# Tuning a nanobody against a Marinobacter YqcC-like protein

The target is a YqcC-like domain-containing protein from Marinobacter.

Target sequence: MRDGHDTLGHTYQVADRLLAIEIQLRQMNCWQSEPLAAEKYLSREPFCLDTMSFEQWLQFVLLARLKQLVEDDQPLPMVSGVAPMAEEHYRSGSGPGQALIRELAALDELLGAKPG

Starting nanobody, numbered sequentially along the chain: EVQLVESGGGVVQPGRSLRLSCAASGFTFSKSDMSWVRQAPGKGLEWIGDITPGGVTFYNPSLKSLVTISRDDSTNTLYLQMNSLRAEDTAIYYCAKLDWSRGGAPDLWGKGTLVTVSS

The two are predicted to dock like this:
């Protein structure tokens, strides 16, 4: 059973998080204007780490898909584990990834199960 | 048993069309993101496209005009329609179930079905 008001509010919250994530990627100089080659999407590993960088996966897979689903008013998938992946990715570097990690944690909360 | 079984492959003449099927069992197909991937002889895997539970499709840009992915949730079946087949479309075609908790990576693959485009 669908609750239209809660569903729309949830979708708007997701859209806000997607924008915030894009802003962080741009501020980190990680937003790419050129499209990826199609073979980059042929990952056999989680988060496409064998074919693209984590930032490329965020831009061209996660954000692209979620933005399309939001624009088309489609059900959003259960997505989880993105913030932990970002924490691992930026573990050896301090500073520049922390704002992105916070935004990804907010997205994980909206779309996924709590960390157990 | 959780599985994906592709069918509909075979020998087909250039310029013809072919529809492949992927029968799913053992999981909730209607809530799953699904994918088609192919591998030509001597080459790596090539992504064809994905389809969401809501029917939204995403395609490899080089194949977009030649293929259509669809699903029928009432029969738990994923489809790949291919048109204007060429010799370079000869490949093993795989369907896969995607898992967004793993960043959209496949967590279940079929055994594949061979399509040979030959005159």
């Amino acid at each position: 059973m669908r609750d239209g008001h809660d569903t729309l509010g949830h979708t708007y919250q997701v859209a806000d998080r997607l924008l915030a994530i894009e802003i962080q990627l741009r501020q980190m100089n990680c937003w790419q204007s050129e499209p990826l080659a199609a073979e980059k999407y042929l990952s056999r590993e989680p988060f496409c780490l064998d074919t693209m960088s984590f930032e490329q996966w965020l831009q061209f897979v996660l954000l692209a898909r979620l933005k399309q689903l939001v624009e088309d008013d489609q059900p959003l998938p259960m997505v989880s584990g993105v913030a932990p992946m970002a924490e691992e990715h930026y573990r050896s570097g301090s500073g520049p990834g922390q704002a992105l990690i916070r935004e990804l944690a907010a997205l994980d909360e909206l779309l996924g199960a709590k960390p157990g | 048993e959780v599985q994906l079984v592709e069918s509909g492959g075979g020998v087909v003449q250039p310029g013809r069309s072919l529809r492949l099927s992927c029968a799913a069992s053992g999981f909730t197909f209607s809530k799953s993101d699904m994918s088609w991937v192919r591998q030509a002889p001597g080459k790596g895997l090539e992504w064809i496209g994905d389809i969401t539970p809501g029917g939204v499709t995403f395609y490899n840009p080089s194949l977009k005009s030649l293929v259509t992915i669809s699903r029928d949730d009432s029969t738990n079946t994923l489809y790949l329609q291919m048109n204007s087949l060429r010799a370079e479309d000869t490949a093993i075609y795989y369907c896969a179930k995607l898992d967004w908790s793993r960043g959209g990576a496949p967590d279940l693959w079929g055994k594949g079905t061979l399509v040979t485009v030959s005159s």

All structures and binding effects described here come from computation, not from measurement.

## 1. W100Y

True or false: compared with the starting nanobody, our first baseline, W100Y changes predicted binding very little.

Result: False; predicted binding deteriorates sharply.

W100, in the nanobody's CDR3 loop, rests against target residues V61, R65, P77 and V79. With tyrosine there, the complex cannot be modelled reliably. Tyrosine is aromatic too, but this largely hydrophobic patch probably needs tryptophan's broader double ring. W100 stays.

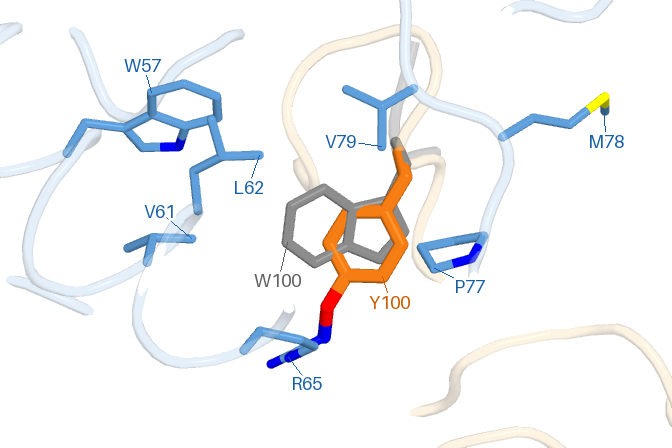
W100Y, with the old side chain in gray, the new one in orange and target residues, including V61, R65, P77 and V79, in blue. Here and below, any dashes link polar atoms that lie close in one sampled model; the text counts only contacts that most of the models share.

## 2. D50W

Is predicted binding enhanced by the D50W variant?

Result: No, it is predicted to be greatly diminished.

D50 in CDR2 forms a salt bridge with the target's R65. Tryptophan removes the negative charge and adds considerable bulk, and no dependable binding geometry emerges. Either lost charge pairing or crowding could be responsible. The baseline keeps its aspartate.

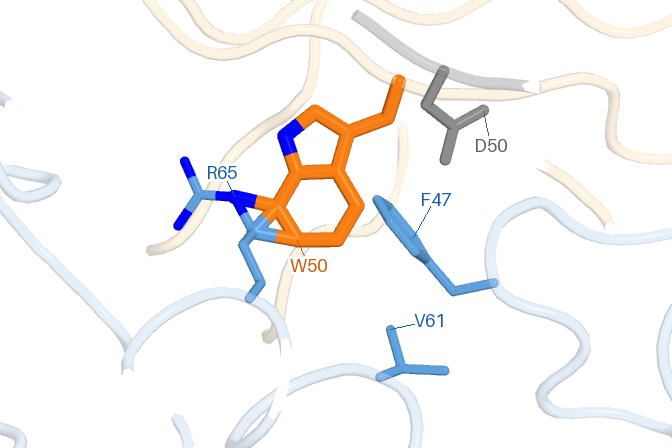
D50W beside target residues F47, V61 and R65.

## 3. F58R

Is modelled binding gained or reduced with F58R?

Result: Reduced, by a wide margin in the prediction.

The ring of F58, in CDR2, lies against R65 and Q68 on a target helix. The variant's placement is uncertain, but arginine would trade a flat packing surface for a positive charge near the target's positive R65, a plausible source of repulsion. F58 is retained.

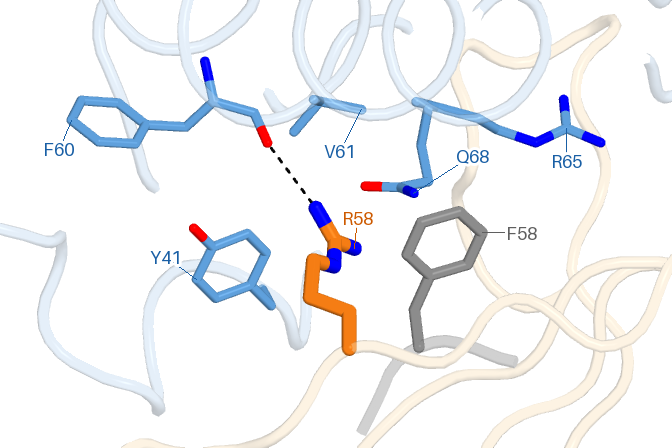
F58R with target residues including Y41, R65 and Q68.

## 4. A105D

True or false: A105D leaves predicted binding close to the baseline.

Result: False; computed binding deteriorates.

A105 in CDR3 only grazes E45 and P46 in a target loop. Aspartate makes fuller contact with P46, but it also brings a negative charge near the acidic E45. Repulsion, or the cost of drawing a polar group out of water, may outweigh the extra packing. The mutation is dropped.

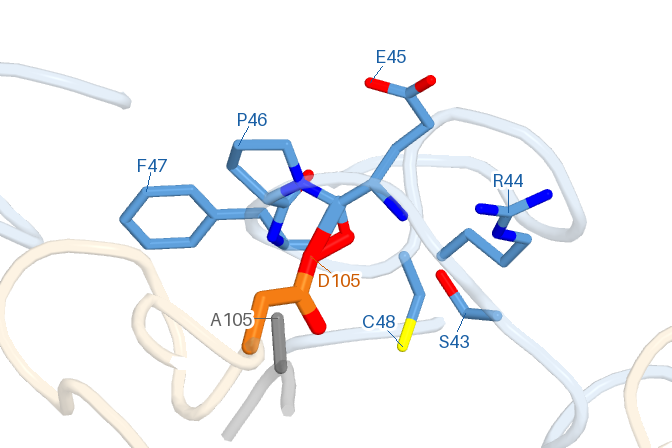
A105D alongside the target loop from S43 to C48.

## 5. W100L/G103K

Does the W100L/G103K variant enhance predicted binding?

Result: No, predicted binding is severely diminished.

Both mutations fall in CDR3. Leucine offers less surface than W100 for the patch around the target's V61 and V79. Lysine adds a long, charged side chain at G103, whose backbone hydrogen-bonds to the target's W57. The modelled complex is unreliable, and the loss cannot be divided between the mutations. Neither is kept.

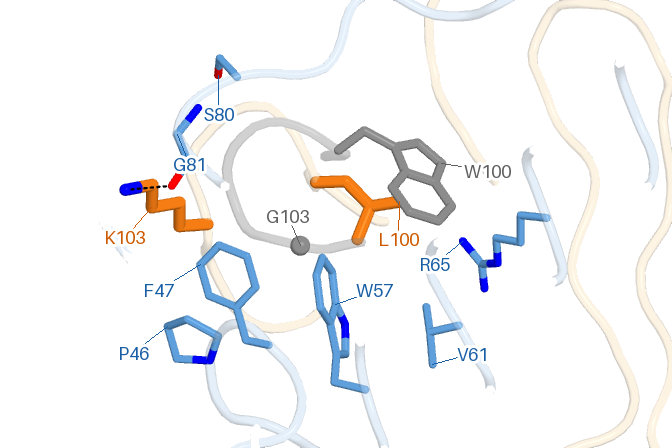
W100L/G103K among target residues including F47, W57, V61 and R65.

## 6. G103M

With G103M, is computed binding gained or reduced?

Result: Reduced, according to the prediction.

Here the CDR3 glycine changes alone, and again the nanobody cannot be placed with confidence. Having no side chain, glycine can approach a surface closely and adopt backbone angles that other residues resist. Either property may help it reach the target's W57. G103 remains.

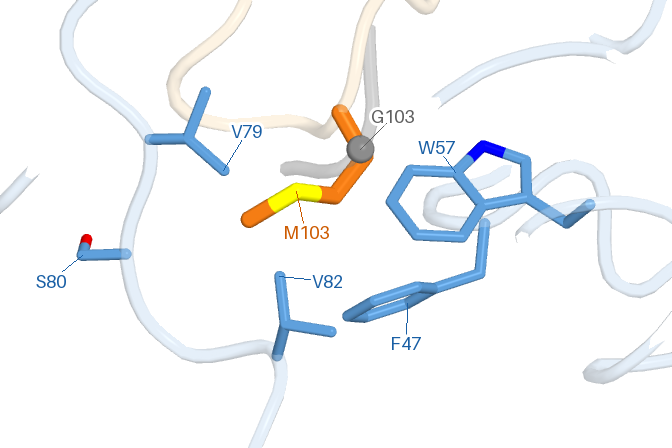
G103M near target residues F47, W57, V79, S80 and V82.

## 7. D50E/G54H

True or false: relative to the baseline, D50E/G54H has little effect on predicted binding.

Result: False; binding is predicted to weaken.

In the baseline's CDR2, D50 pairs with the target's R65, while G54 just brushes the target's Q74. Glutamate preserves the charge but is one carbon longer, and histidine puts a ring where there was no side chain. Either might spoil the fit, but the predicted structure is too uncertain to show how. Both are discarded.

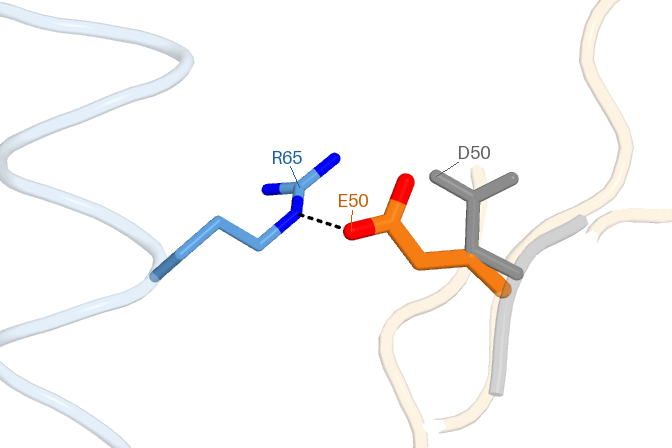
D50E and the target's R65.

## 8. D50S/F58L

Is modelled binding enhanced by D50S/F58L?

Result: No, modelled binding falls steeply.

Both of these CDR2 positions engage the target's R65 in the baseline. Serine cannot form D50's salt bridge, and leucine lacks the flat ring that F58 presents to R65 and Q68. The variant yields no trustworthy arrangement. A weaker hold on this helix is a reasonable guess, though neither mutation is tested alone. The baseline stands.

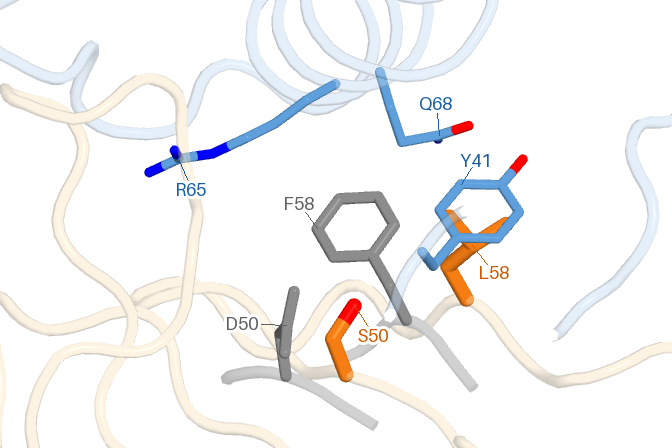
D50S/F58L with target residues Y41, R65 and Q68.

## 9. P106R

Is predicted binding gained or reduced with P106R?

Result: Gained, in the prediction.

P106 in CDR3 makes only marginal contact with the target's S43. Arginine hydrogen-bonds to the target backbone at Y41 and S43 and lies against L42. Its length and hydrogen-donating tip appear well suited to reaching these backbone groups.

Nearby contacts shift too. A backbone-to-backbone hydrogen bond with the target's F47 passes from the nanobody's R102 to G103, and A105 takes over from R102 against the target's P46. P106R joins the baseline.

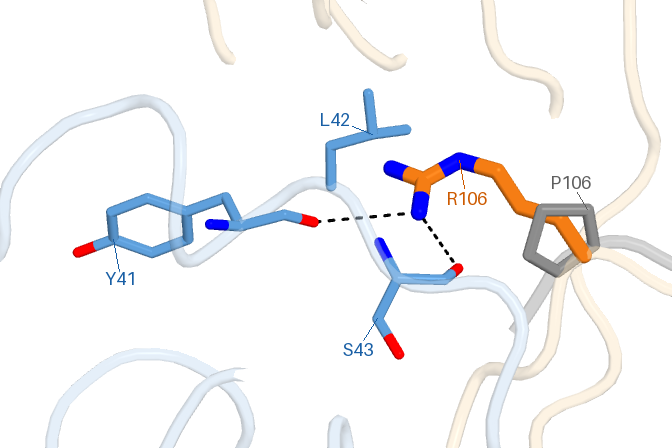
P106R next to target residues Y41, L42 and S43.

## 10. V56L/R102Y

True or false: against the new baseline, V56L/R102Y hardly alters computed binding.

Result: False; computed binding worsens.

In CDR2, V56 contacts the target's L69 and Q74, whereas leucine contacts Q68 and L69. In CDR3, R102 skims the target's P46 and F47, whereas tyrosine settles onto P46. Elsewhere, the nanobody's D33 gains a salt bridge with the target's R65, while W100 loses contact with the target's W57. That loss may outweigh the gains, but neither mutation can be singled out, and neither carries forward.

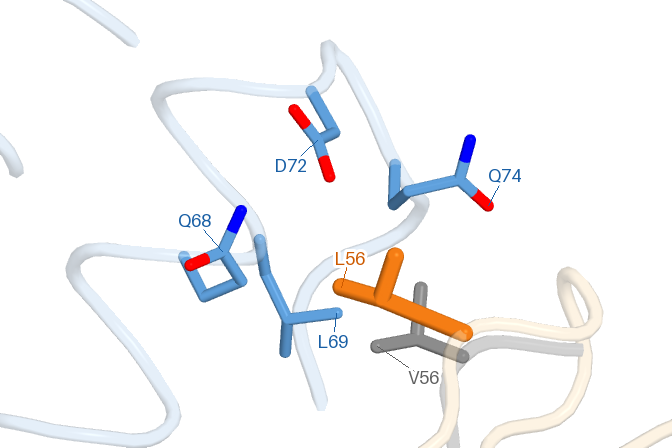
V56L with target residues Q68, L69, D72 and Q74.

## 11. G103I

Is binding expected to be enhanced by G103I?

Result: No, it is expected to be much diminished.

The backbone of G103 now hydrogen-bonds to both F47 and W57 of the target. With isoleucine, no convincing complex is predicted. Methionine is also unfavorable here, which suggests that this part of CDR3 has little room for a bulky side chain or depends on glycine's flexibility. Glycine stays.

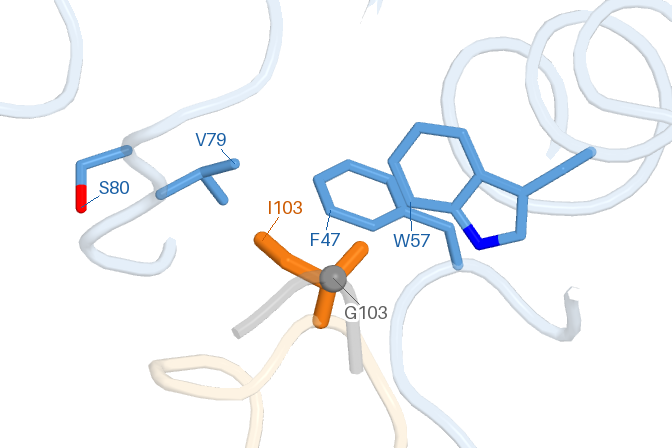
G103I amid target residues F47, W57, V79 and S80.

## 12. T52S

Does T52S bring a gain or a reduction in predicted binding?

Result: A predicted gain.

T52 in CDR2 sits against the target's L69. Serine keeps the hydroxyl but drops a methyl group, leaving only a glancing contact with L69. The contacts alone do not explain the improvement, although a smaller residue might let its neighbors settle more comfortably. T52S joins P106R in the baseline.

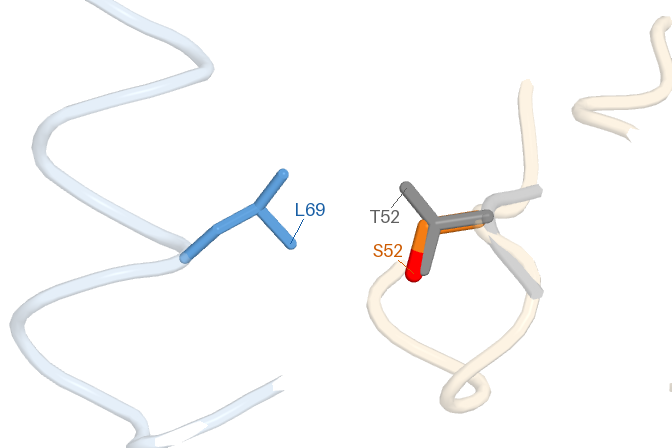
T52S beside the target's L69.

## 13. A105N

True or false: A105N makes very little difference to the baseline's modelled binding.

Result: False; modelled binding declines.

Alanine and asparagine both contact the target's P46 from this CDR3 position. The differences lie nearby: the nanobody's R106 loses its hydrogen bond to the target's S43 backbone, and its W109 loses contact with the target's R44. Together with A105D, this suggests that larger polar side chains fit poorly here. A105 is retained.

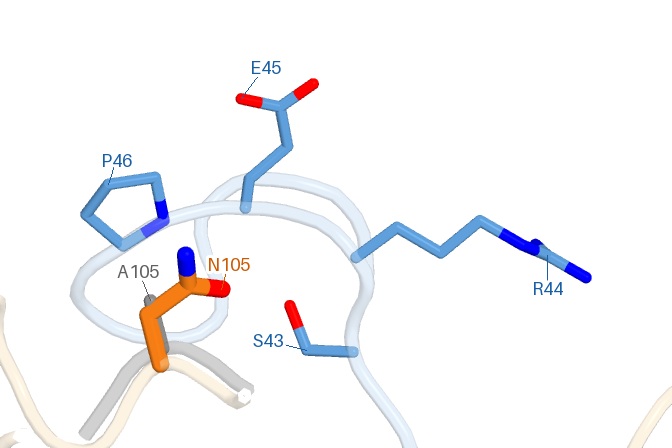
A105N along target residues S43, R44, E45 and P46.

## 14. F58N

Does F58N enhance computed binding?

Result: No, computed binding is strongly diminished.

Asparagine scarcely reaches the target's R65 and Q68, which the CDR2 phenylalanine covers. The nanobody's D50 also stops packing against R65. New contacts fail to compensate: its D33 forms a salt bridge with R65, and its V56 adds a backbone hydrogen bond to R65 and contact with Q68. As with F58R, the likely cost is the missing aromatic face. The variant is set aside.

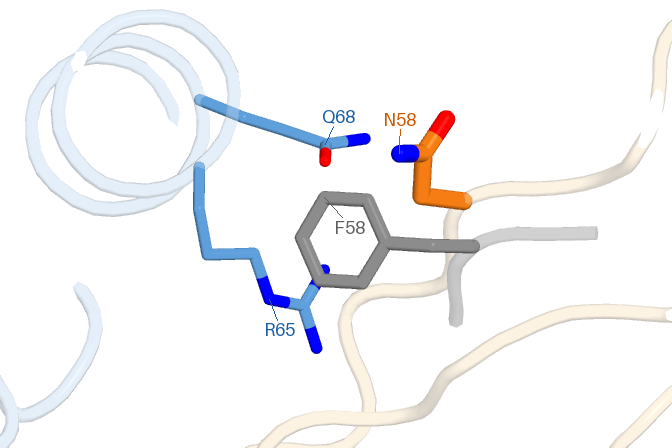
F58N facing target residues R65 and Q68.

## 15. S101A/G104N

Is predicted binding gained or reduced with S101A/G104N?

Result: Gained; the variant is predicted to bind better.

In CDR3, S101 makes only faint contact with the target's M78 and S80, whereas the backbone of A101 hydrogen-bonds to the M78 backbone and to S80. G104 has no consistent contact, and N104 lightly touches the target's W57, V61 and R65.

The nanobody's W47 and W100 also gain contacts with the target's A38 and L62, respectively, although G103 loses its hydrogen bond to W57. CDR3 seems to seat better overall, but the credit belongs to the pair. Both mutations enter the baseline.

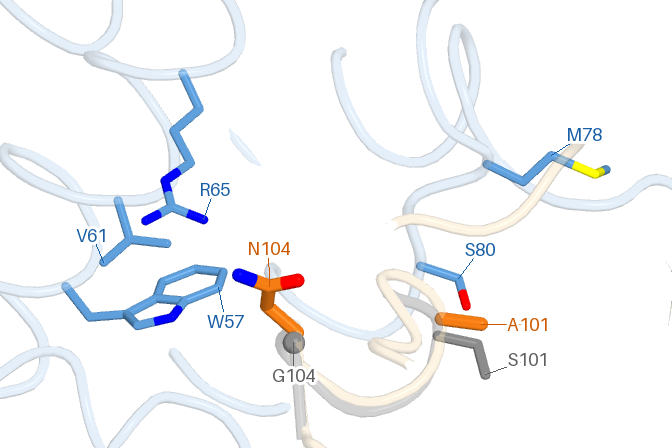
S101A/G104N with target residues W57, V61, R65, M78 and S80.

## 16. S52V

True or false: compared with this baseline, S52V changes predicted binding very little.

Result: False; predicted binding deteriorates badly.

S52 in CDR2 lightly touches the target's L69, while valine makes no lasting target contact. Farther away, framework residues W47 and N60 lose contact with the target's A38, and A101 loses its backbone hydrogen bond with the target's M78. Valine is branched like threonine but has no hydroxyl, so the results at this position suggest that both small size and polarity matter. Serine stays.

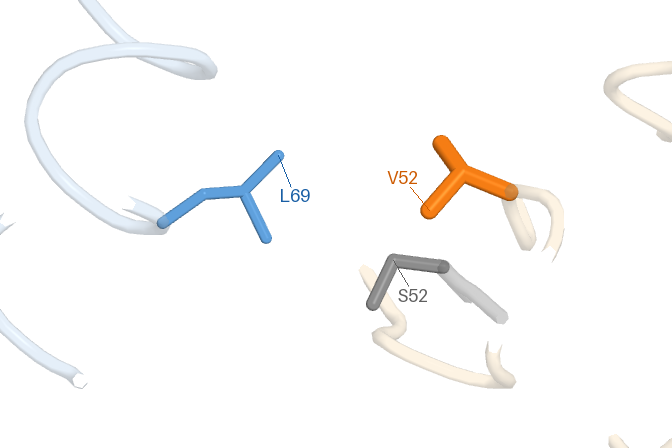
S52V and the target's L69.

## The final design

The best design overall carries T52S/S101A/G104N/P106R. It is predicted to bind far better than the starting nanobody, and its interface is modelled with confidence.

Final sequence: EVQLVESGGGVVQPGRSLRLSCAASGFTFSKSDMSWVRQAPGKGLEWIGDISPGGVTFYNPSLKSLVTISRDDSTNTLYLQMNSLRAEDTAIYYCAKLDWARGNARDLWGKGTLVTVSS

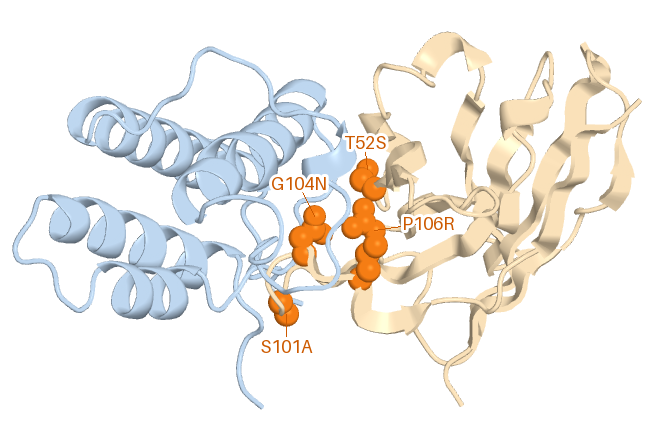
The whole final complex, with the target in pale blue, the nanobody in pale orange and side chains that differ from the start as orange spheres.

## What this target wants from a binder

The predictions favor a binder that surrounds the target's R65 with an aspartate at 50 for the salt bridge, a phenylalanine at 58 for flat packing, and a tryptophan at 100 that also covers the target's W57, V61, L62, P77 and V79. Hydrophobic support comes from framework residues V37, L45 and W47 around the target's L42, and from V56 against its L69 and Q74.

In CDR3, they favor small residues that appear to let the backbone approach: alanine at 101 by the target's M78 and S80, glycine at 103 by its F47, and alanine at 105 on its P46. The evidence for A101 comes only in combination with N104. Position 106 benefits from arginine's reach to the target backbone, and position 52 does best with a small, polar serine.

The predictions argue against bulk at 103, larger polar residues at 105, valine at 52, and the tested replacements of D50, F58 and W100. Even a swap as mild as tryptophan to tyrosine carries a large predicted cost, and a new contact may not repay the disturbance of existing ones.